Designing a minibinder against ribonuclease VapC

Our target is VapC, a ribonuclease from a family of toxin-antitoxin systems. The site we are looking at spans strands, helices and loops, with a largely hydrophobic patch and several charged and polar side chains around it.

Here is the target sequence: MIYLDTAPLIKLIRRESESDELADWIEQRRPSMLVSSTLAEVEVPRALRRSEPELLAAVPAVLQRVGLYEIDELVRATAAAYQDANLRSPNAIHLATAHAALGAELTAFVTYDKRLLASAEALGLPVAHPGA

And here is our starting binder, 83 residues long: SEAEAEREFRKFLRQLLKKYLEYKRIWRSGDRSEAALARMEELRKEFIEKFEELEAFVEENPQFAENPKFLFFRDAYKAFKAM

Every structure and outcome here comes from a model's prediction, not from an experiment. The binder meets the target mainly through its first and third helices. Each variant is built on, and compared with, the best design so far, which we call the current lead. Edited positions always belong to the binder.

1. We begin with K to Q at position 18, K to M at position 24 and K to P at position 69. These lysines respectively pair with target D72, touch target E105, and lie along target M33 and Q64 to G67. Introducing the edits is predicted to lower binding sharply. No reliable pose emerges. Proline may disturb helix 3, or the lost charges may matter, but we cannot separate these effects.

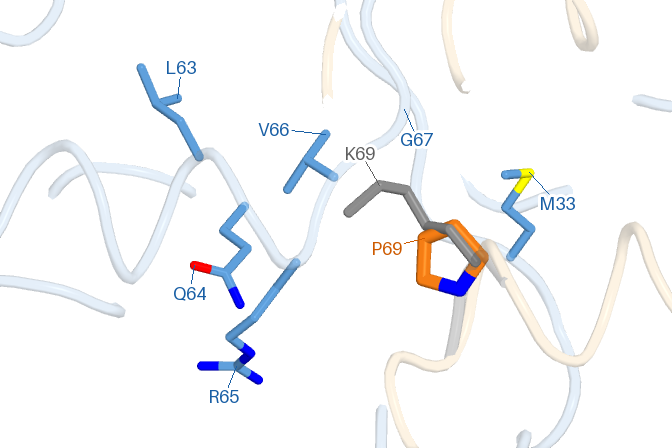
K to P at position 69, overlaid on the earlier pose near target M33 and Q64, with the old side chain gray, the new orange and target residues blue. Here and below, any dashes link polar atoms that lie close in one sampled model; the discussion ignores those that don't recur across predictions.

2. Next come L to F at position 17, K to R at position 24 and F to Y at position 73. The originals touch target G67 and Y69, E105, and M33, respectively. This variant shows greatly reduced predicted binding. The model cannot place it with confidence. Larger side chains at 17 or 73 may crowd the interface, though neither is tested alone.

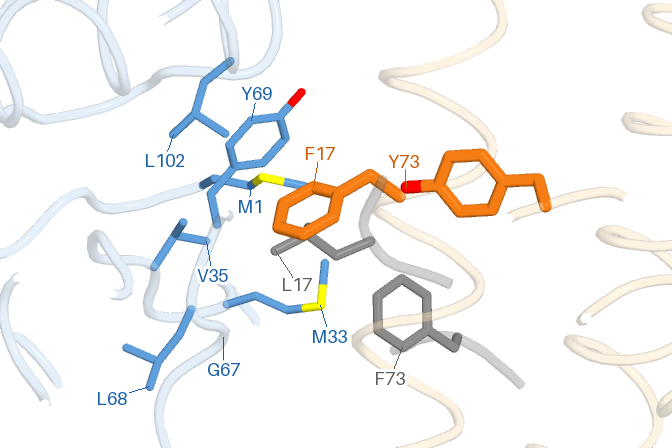
L to F at position 17 and F to Y at position 73, near target M1, M33 and Y69.

3. Now take R to I at position 10, L to H at position 17 and F to L at position 72. The arginine grazes target E41, the leucine covers target G67 and Y69, and the phenylalanine meets target M1 and M33. Predicted engagement of the target wanes steeply. There is no dependable pose to inspect, but polar histidine on a hydrophobic patch is one plausible cause.

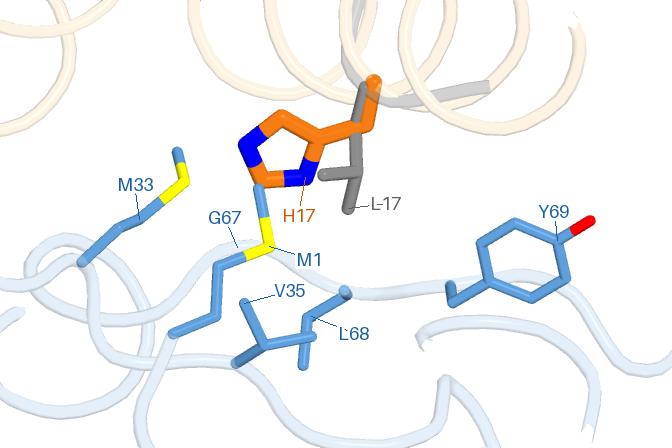
L to H at position 17, overlaid on the earlier pose near target G67, L68 and Y69.

4. Here we combine E to I at position 6, R to M at position 28 and F to W at position 72. The glutamate skims target P60 and Q64, the arginine touches target A104 and pairs with E105, and the phenylalanine rests on target M1 and M33. Introducing these edits is expected to raise binding, and all three enter the current lead. Binder I6 settles against target Q64, M28 keeps target A104 without the salt bridge, and W72 covers both target methionines. Binder Y20 also gains a hydrogen bond to target E105. Better packing may explain the gain, but no single edit can claim it.

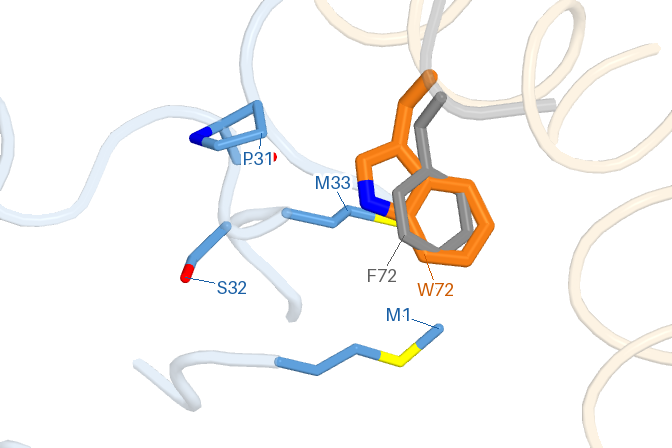
F to W at position 72, near target M1, P31, S32 and M33.

5. Consider Y to F at position 20, F to M at position 64 and F to A at position 73. The tyrosine touches target M1 and hydrogen-bonds to E105, while the phenylalanines respectively brush target Q64 and cover target M33. The variant shows much weaker computed binding. It has no convincing pose, perhaps because it sheds both a hydrogen-bonding hydroxyl and a packing ring.

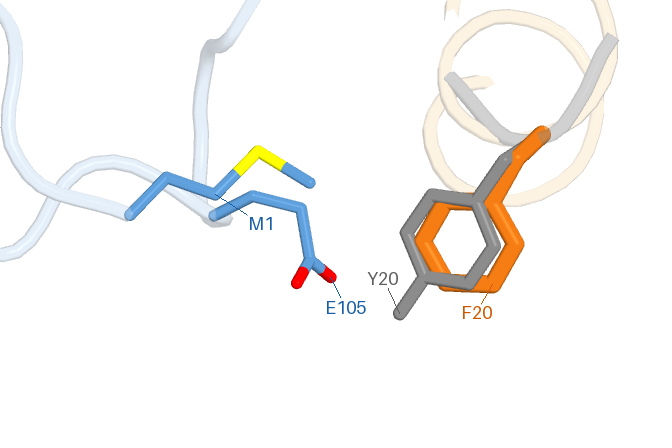
Y to F at position 20, near target M1 and E105.

6. Now a single edit, R to W at position 25 in helix 1, where arginine lies against target L74 and hydrogen-bonds to the backbone of target A101. Modelled engagement falls dramatically. Yet tryptophan keeps both interactions and adds packing with target Y69 and A101, so the contacts do not explain the loss.

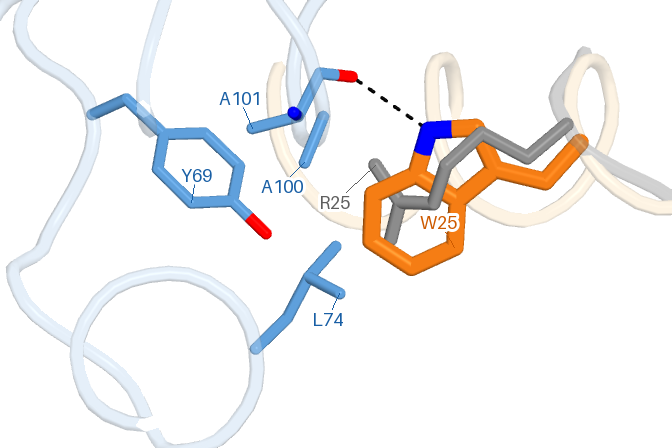
R to W at position 25, near target Y69, L74 and A101.

7. In a binder loop we try F to Y at position 64, whose ring only grazes target Q64. Introducing this edit is predicted to leave binding about the same, and the current lead stays. Tyrosine makes equally little contact, so its hydroxyl probably has little to do.

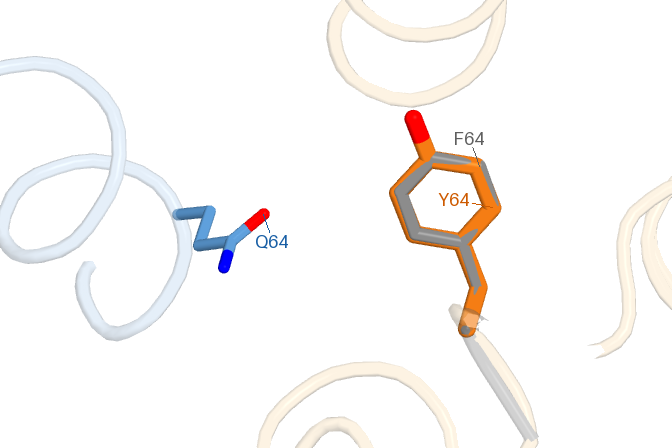
F to Y at position 64, near target Q64.

8. We return to K to M at position 24, this time alone. The lysine sits against target E105. This variant shows severely reduced predicted binding. No trustworthy pose remains. Methionine is similarly long and flexible but neutral, which suggests that positive charge matters beside this glutamate.

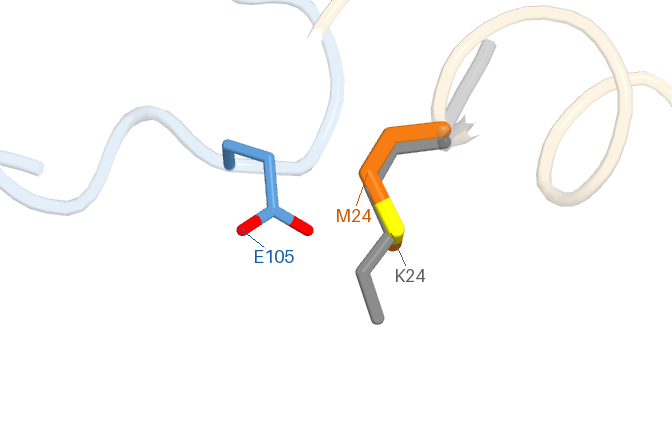
K to M at position 24, overlaid on the earlier pose near target E105.

9. Next is R to F at position 25, replacing the arginine that meets target L74 and the A101 backbone. Computed engagement drops steeply. The ring still touches target L74, but the hydrogen bond is gone. Since tryptophan keeps that bond and also fares badly, arginine's charge or flexibility may be what counts.

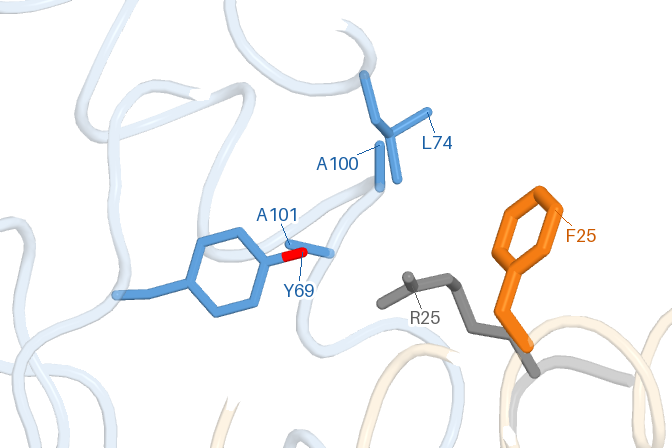
R to F at position 25, near target Y69, L74 and A101.

10. With R to D at position 25, an acid replaces that same arginine at target L74 and A101. Introducing it is expected to lower binding greatly. Aspartate holds no lasting contact with the target. It is probably too short, and its charge may be unwelcome on this rather acidic surface.

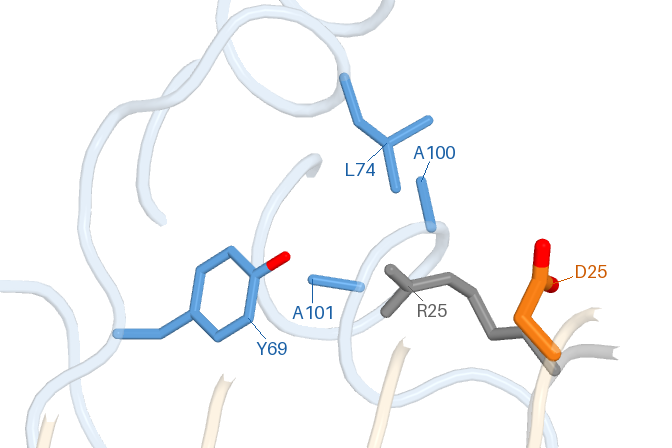
R to D at position 25, near target Y69, L74 and A101.

11. Now we isolate K to Q at position 18, where lysine forms a salt bridge with target D72. The variant shows essentially unchanged predicted binding, so the current lead keeps lysine. Glutamine touches and hydrogen-bonds to target Y69, while binder R14 gains a salt bridge to target E70 and binder K69 a hydrogen bond to the target's V66 backbone. These may offset the lost pairing.

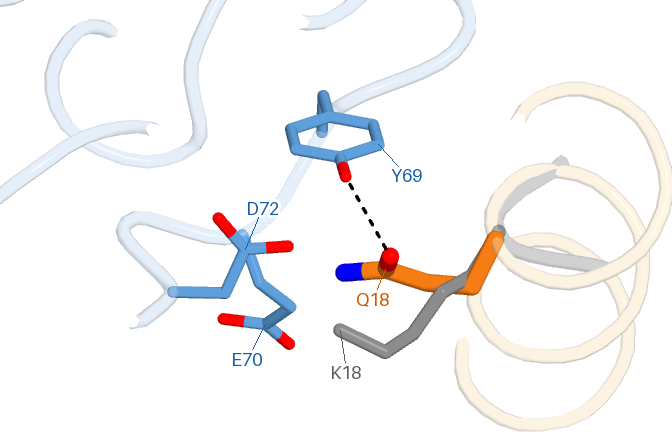
K to Q at position 18, near target Y69, E70 and D72.

12. Take L to M at position 21, where leucine nestles among target M1, Y69, L102 and E105. Predicted engagement wanes. Methionine meets the same residues, but its neighbours trade contacts: binder L17, for example, gains target L68 and loses target M1. Branched leucine may fit this hollow better than a longer, more flexible chain.

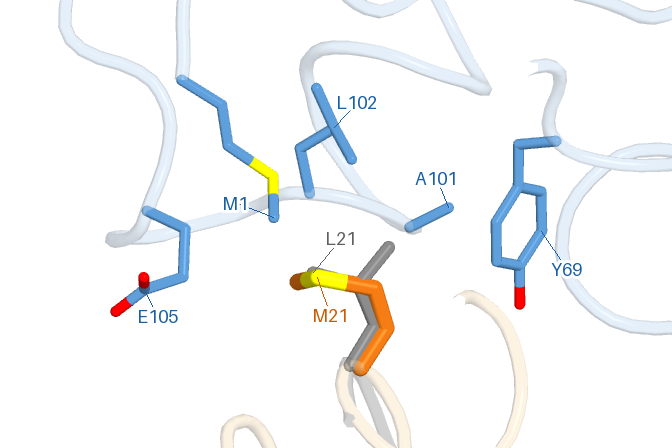
L to M at position 21, near target M1, Y69, L102 and E105.

13. Then comes I to Y at position 6, where isoleucine leans on target Q64. Introducing tyrosine is predicted to leave binding roughly intact, and the current lead is unchanged. The ring rests on the same glutamine, suggesting room for extra bulk but little reward for it.

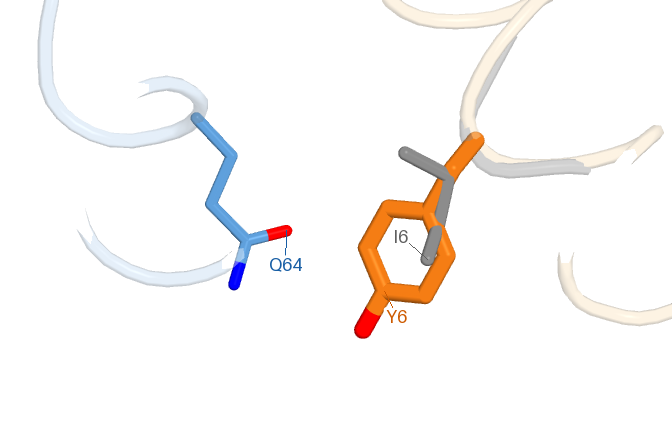
I to Y at position 6, near target Q64.

14. We combine R to A at position 14, L to F at position 21 and K to R at position 69. The arginine pairs with target E41, the leucine fills the hollow by target L102, and the lysine follows target R65 to G67. The variant shows far weaker modelled binding. Alanine loses the salt bridge, phenylalanine keeps leucine's partners, and the new arginine hydrogen-bonds to the target's Q64 backbone. Binder L17 also loses target M1. The missing bridge or crowding at 21 could be responsible.

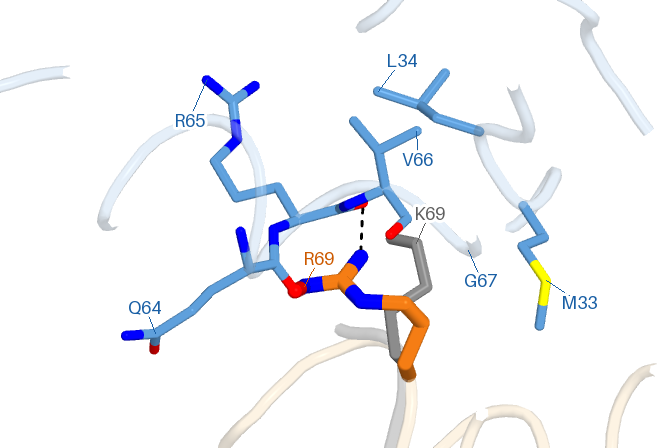
K to R at position 69, near target M33, Q64, R65 and V66.

15. In helix 3 we try W to V at position 72, where tryptophan spans target M1 and M33. Computed engagement weakens drastically. Valine reaches only target M33, so a broad side chain is probably needed to cover both methionines.

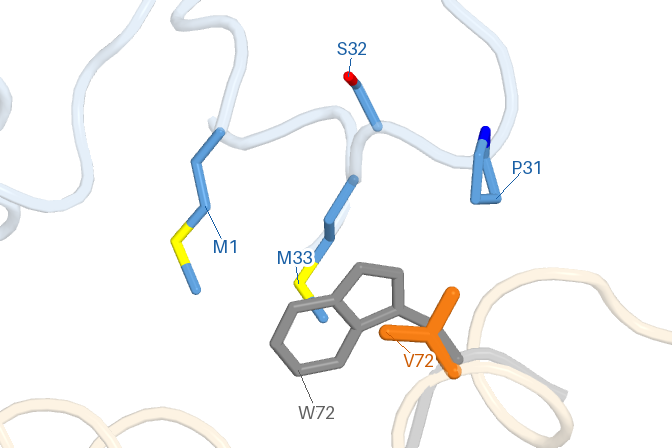
W to V at position 72, near target M1 and M33.

16. Back in helix 1, we make M to H at position 28, where methionine touches target A104. Introducing histidine is predicted to raise binding, and this becomes the current lead. Histidine keeps target A104 and adds packing and a hydrogen bond with target E105. That polar match seems to outweigh losing binder R10's salt bridge to target E41 and binder Y20's packing against target E105.

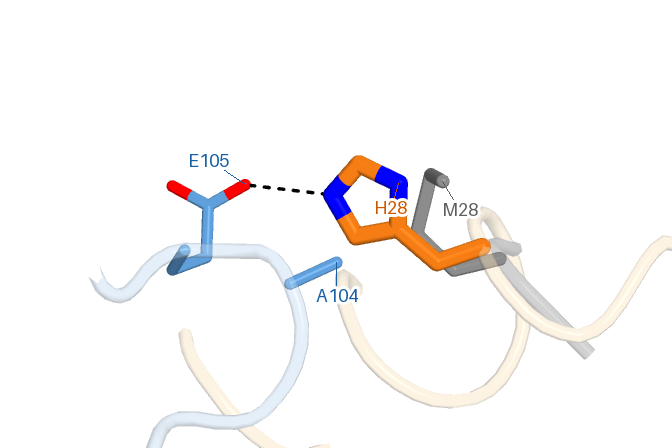
M to H at position 28, near target A104 and E105.

17. Next is K to N at position 69. This lysine runs along target Q64, R65 and V66, hydrogen-bonding to the Q64 backbone. The variant shows improved predicted binding and becomes the current lead. Asparagine keeps the hydrogen bond and touches target M33 and R65. Binder P68 now meets target R65, and binder R10 regains target E41. A short, neutral donor may sit more comfortably than lysine beside the target's arginine.

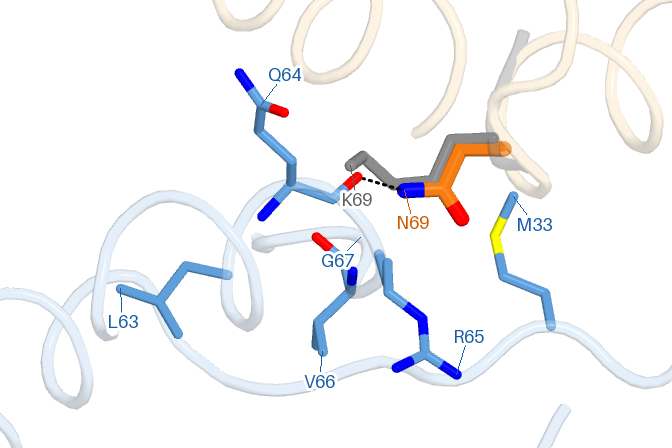
K to N at position 69, near target M33, Q64 and R65.

18. Now we isolate K to R at position 24, where lysine contacts target E105. Predicted engagement persists about unchanged, so the current lead retains lysine. Arginine lies against that glutamate and forms a salt bridge with it, consistent with either positive side chain serving here.

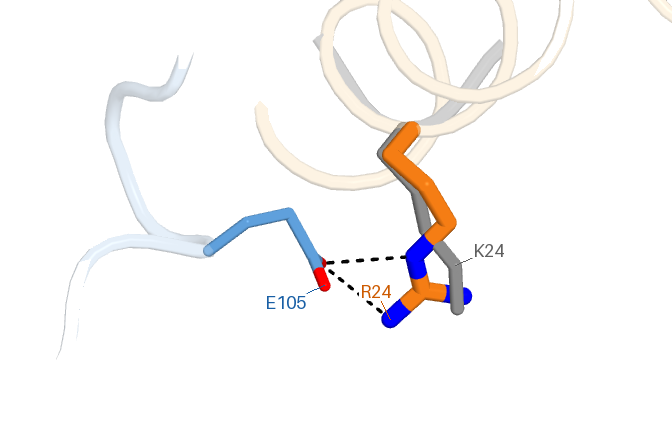
K to R at position 24, near target E105.

19. Consider I to H at position 6, L to H at position 21 and N to E at position 69. The isoleucine now just brushes target Q64, the leucine sits among target M1, Y69, L102 and E105, and the asparagine meets target M33, R65 and the Q64 backbone. Introducing these edits is expected to lower binding sharply. The model finds no secure pose. Histidine may be too polar at 21, and charged glutamate cannot donate asparagine's hydrogen bond, but neither effect is isolated.

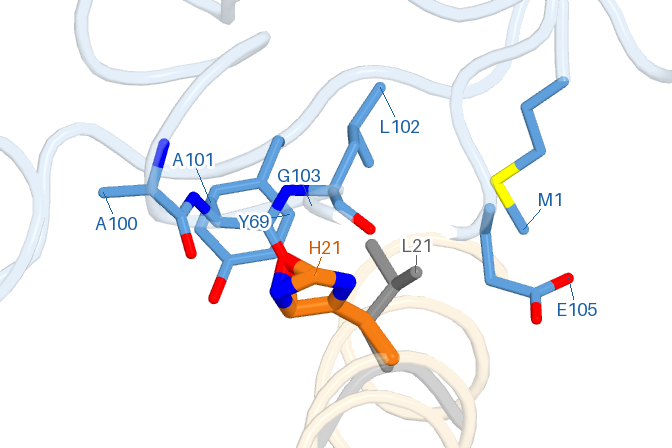
L to H at position 21, near target M1, Y69, L102 and E105.

The best design overall is variant 17, predicted to bind far better than the start. It carries E to I at position 6, R to H at position 28, K to N at position 69 and F to W at position 72.

Here is its sequence: SEAEAIREFRKFLRQLLKKYLEYKRIWHSGDRSEAALARMEELRKEFIEKFEELEAFVEENPQFAENPNFLWFRDAYKAFKAM

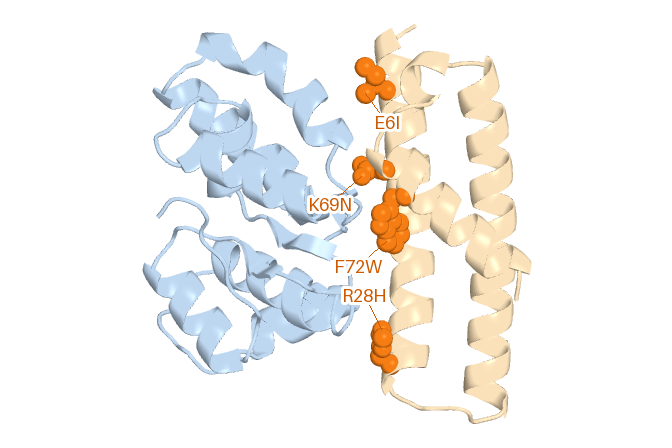
The whole final complex, with the target pale blue, the binder pale orange and side chains that differ from the start as orange spheres.

So what does VapC want from a binder? The predictions favor a hydrophobic centre, with binder L17, Y20, L21, W72 and F73 covering target M1, M33, Y69 and L102. They prefer leucine over methionine at 21 and a broad aromatic over valine at 72. The case for 17, 20 and 73 is less direct, since those change only alongside other edits.

Around that centre, they favor lysine or arginine at binder position 24 and histidine at 28, both facing target E105, along with arginine at 25 by target L74 and A101, and asparagine at 69 for the target's Q64 backbone. Binder positions 6, 18 and 64 tolerate the single edits tried. The models argue against removing the charge at 24, putting an aromatic or acid at 25, or shrinking 72, and position 25 reminds us that added contacts need not mean stronger predicted binding.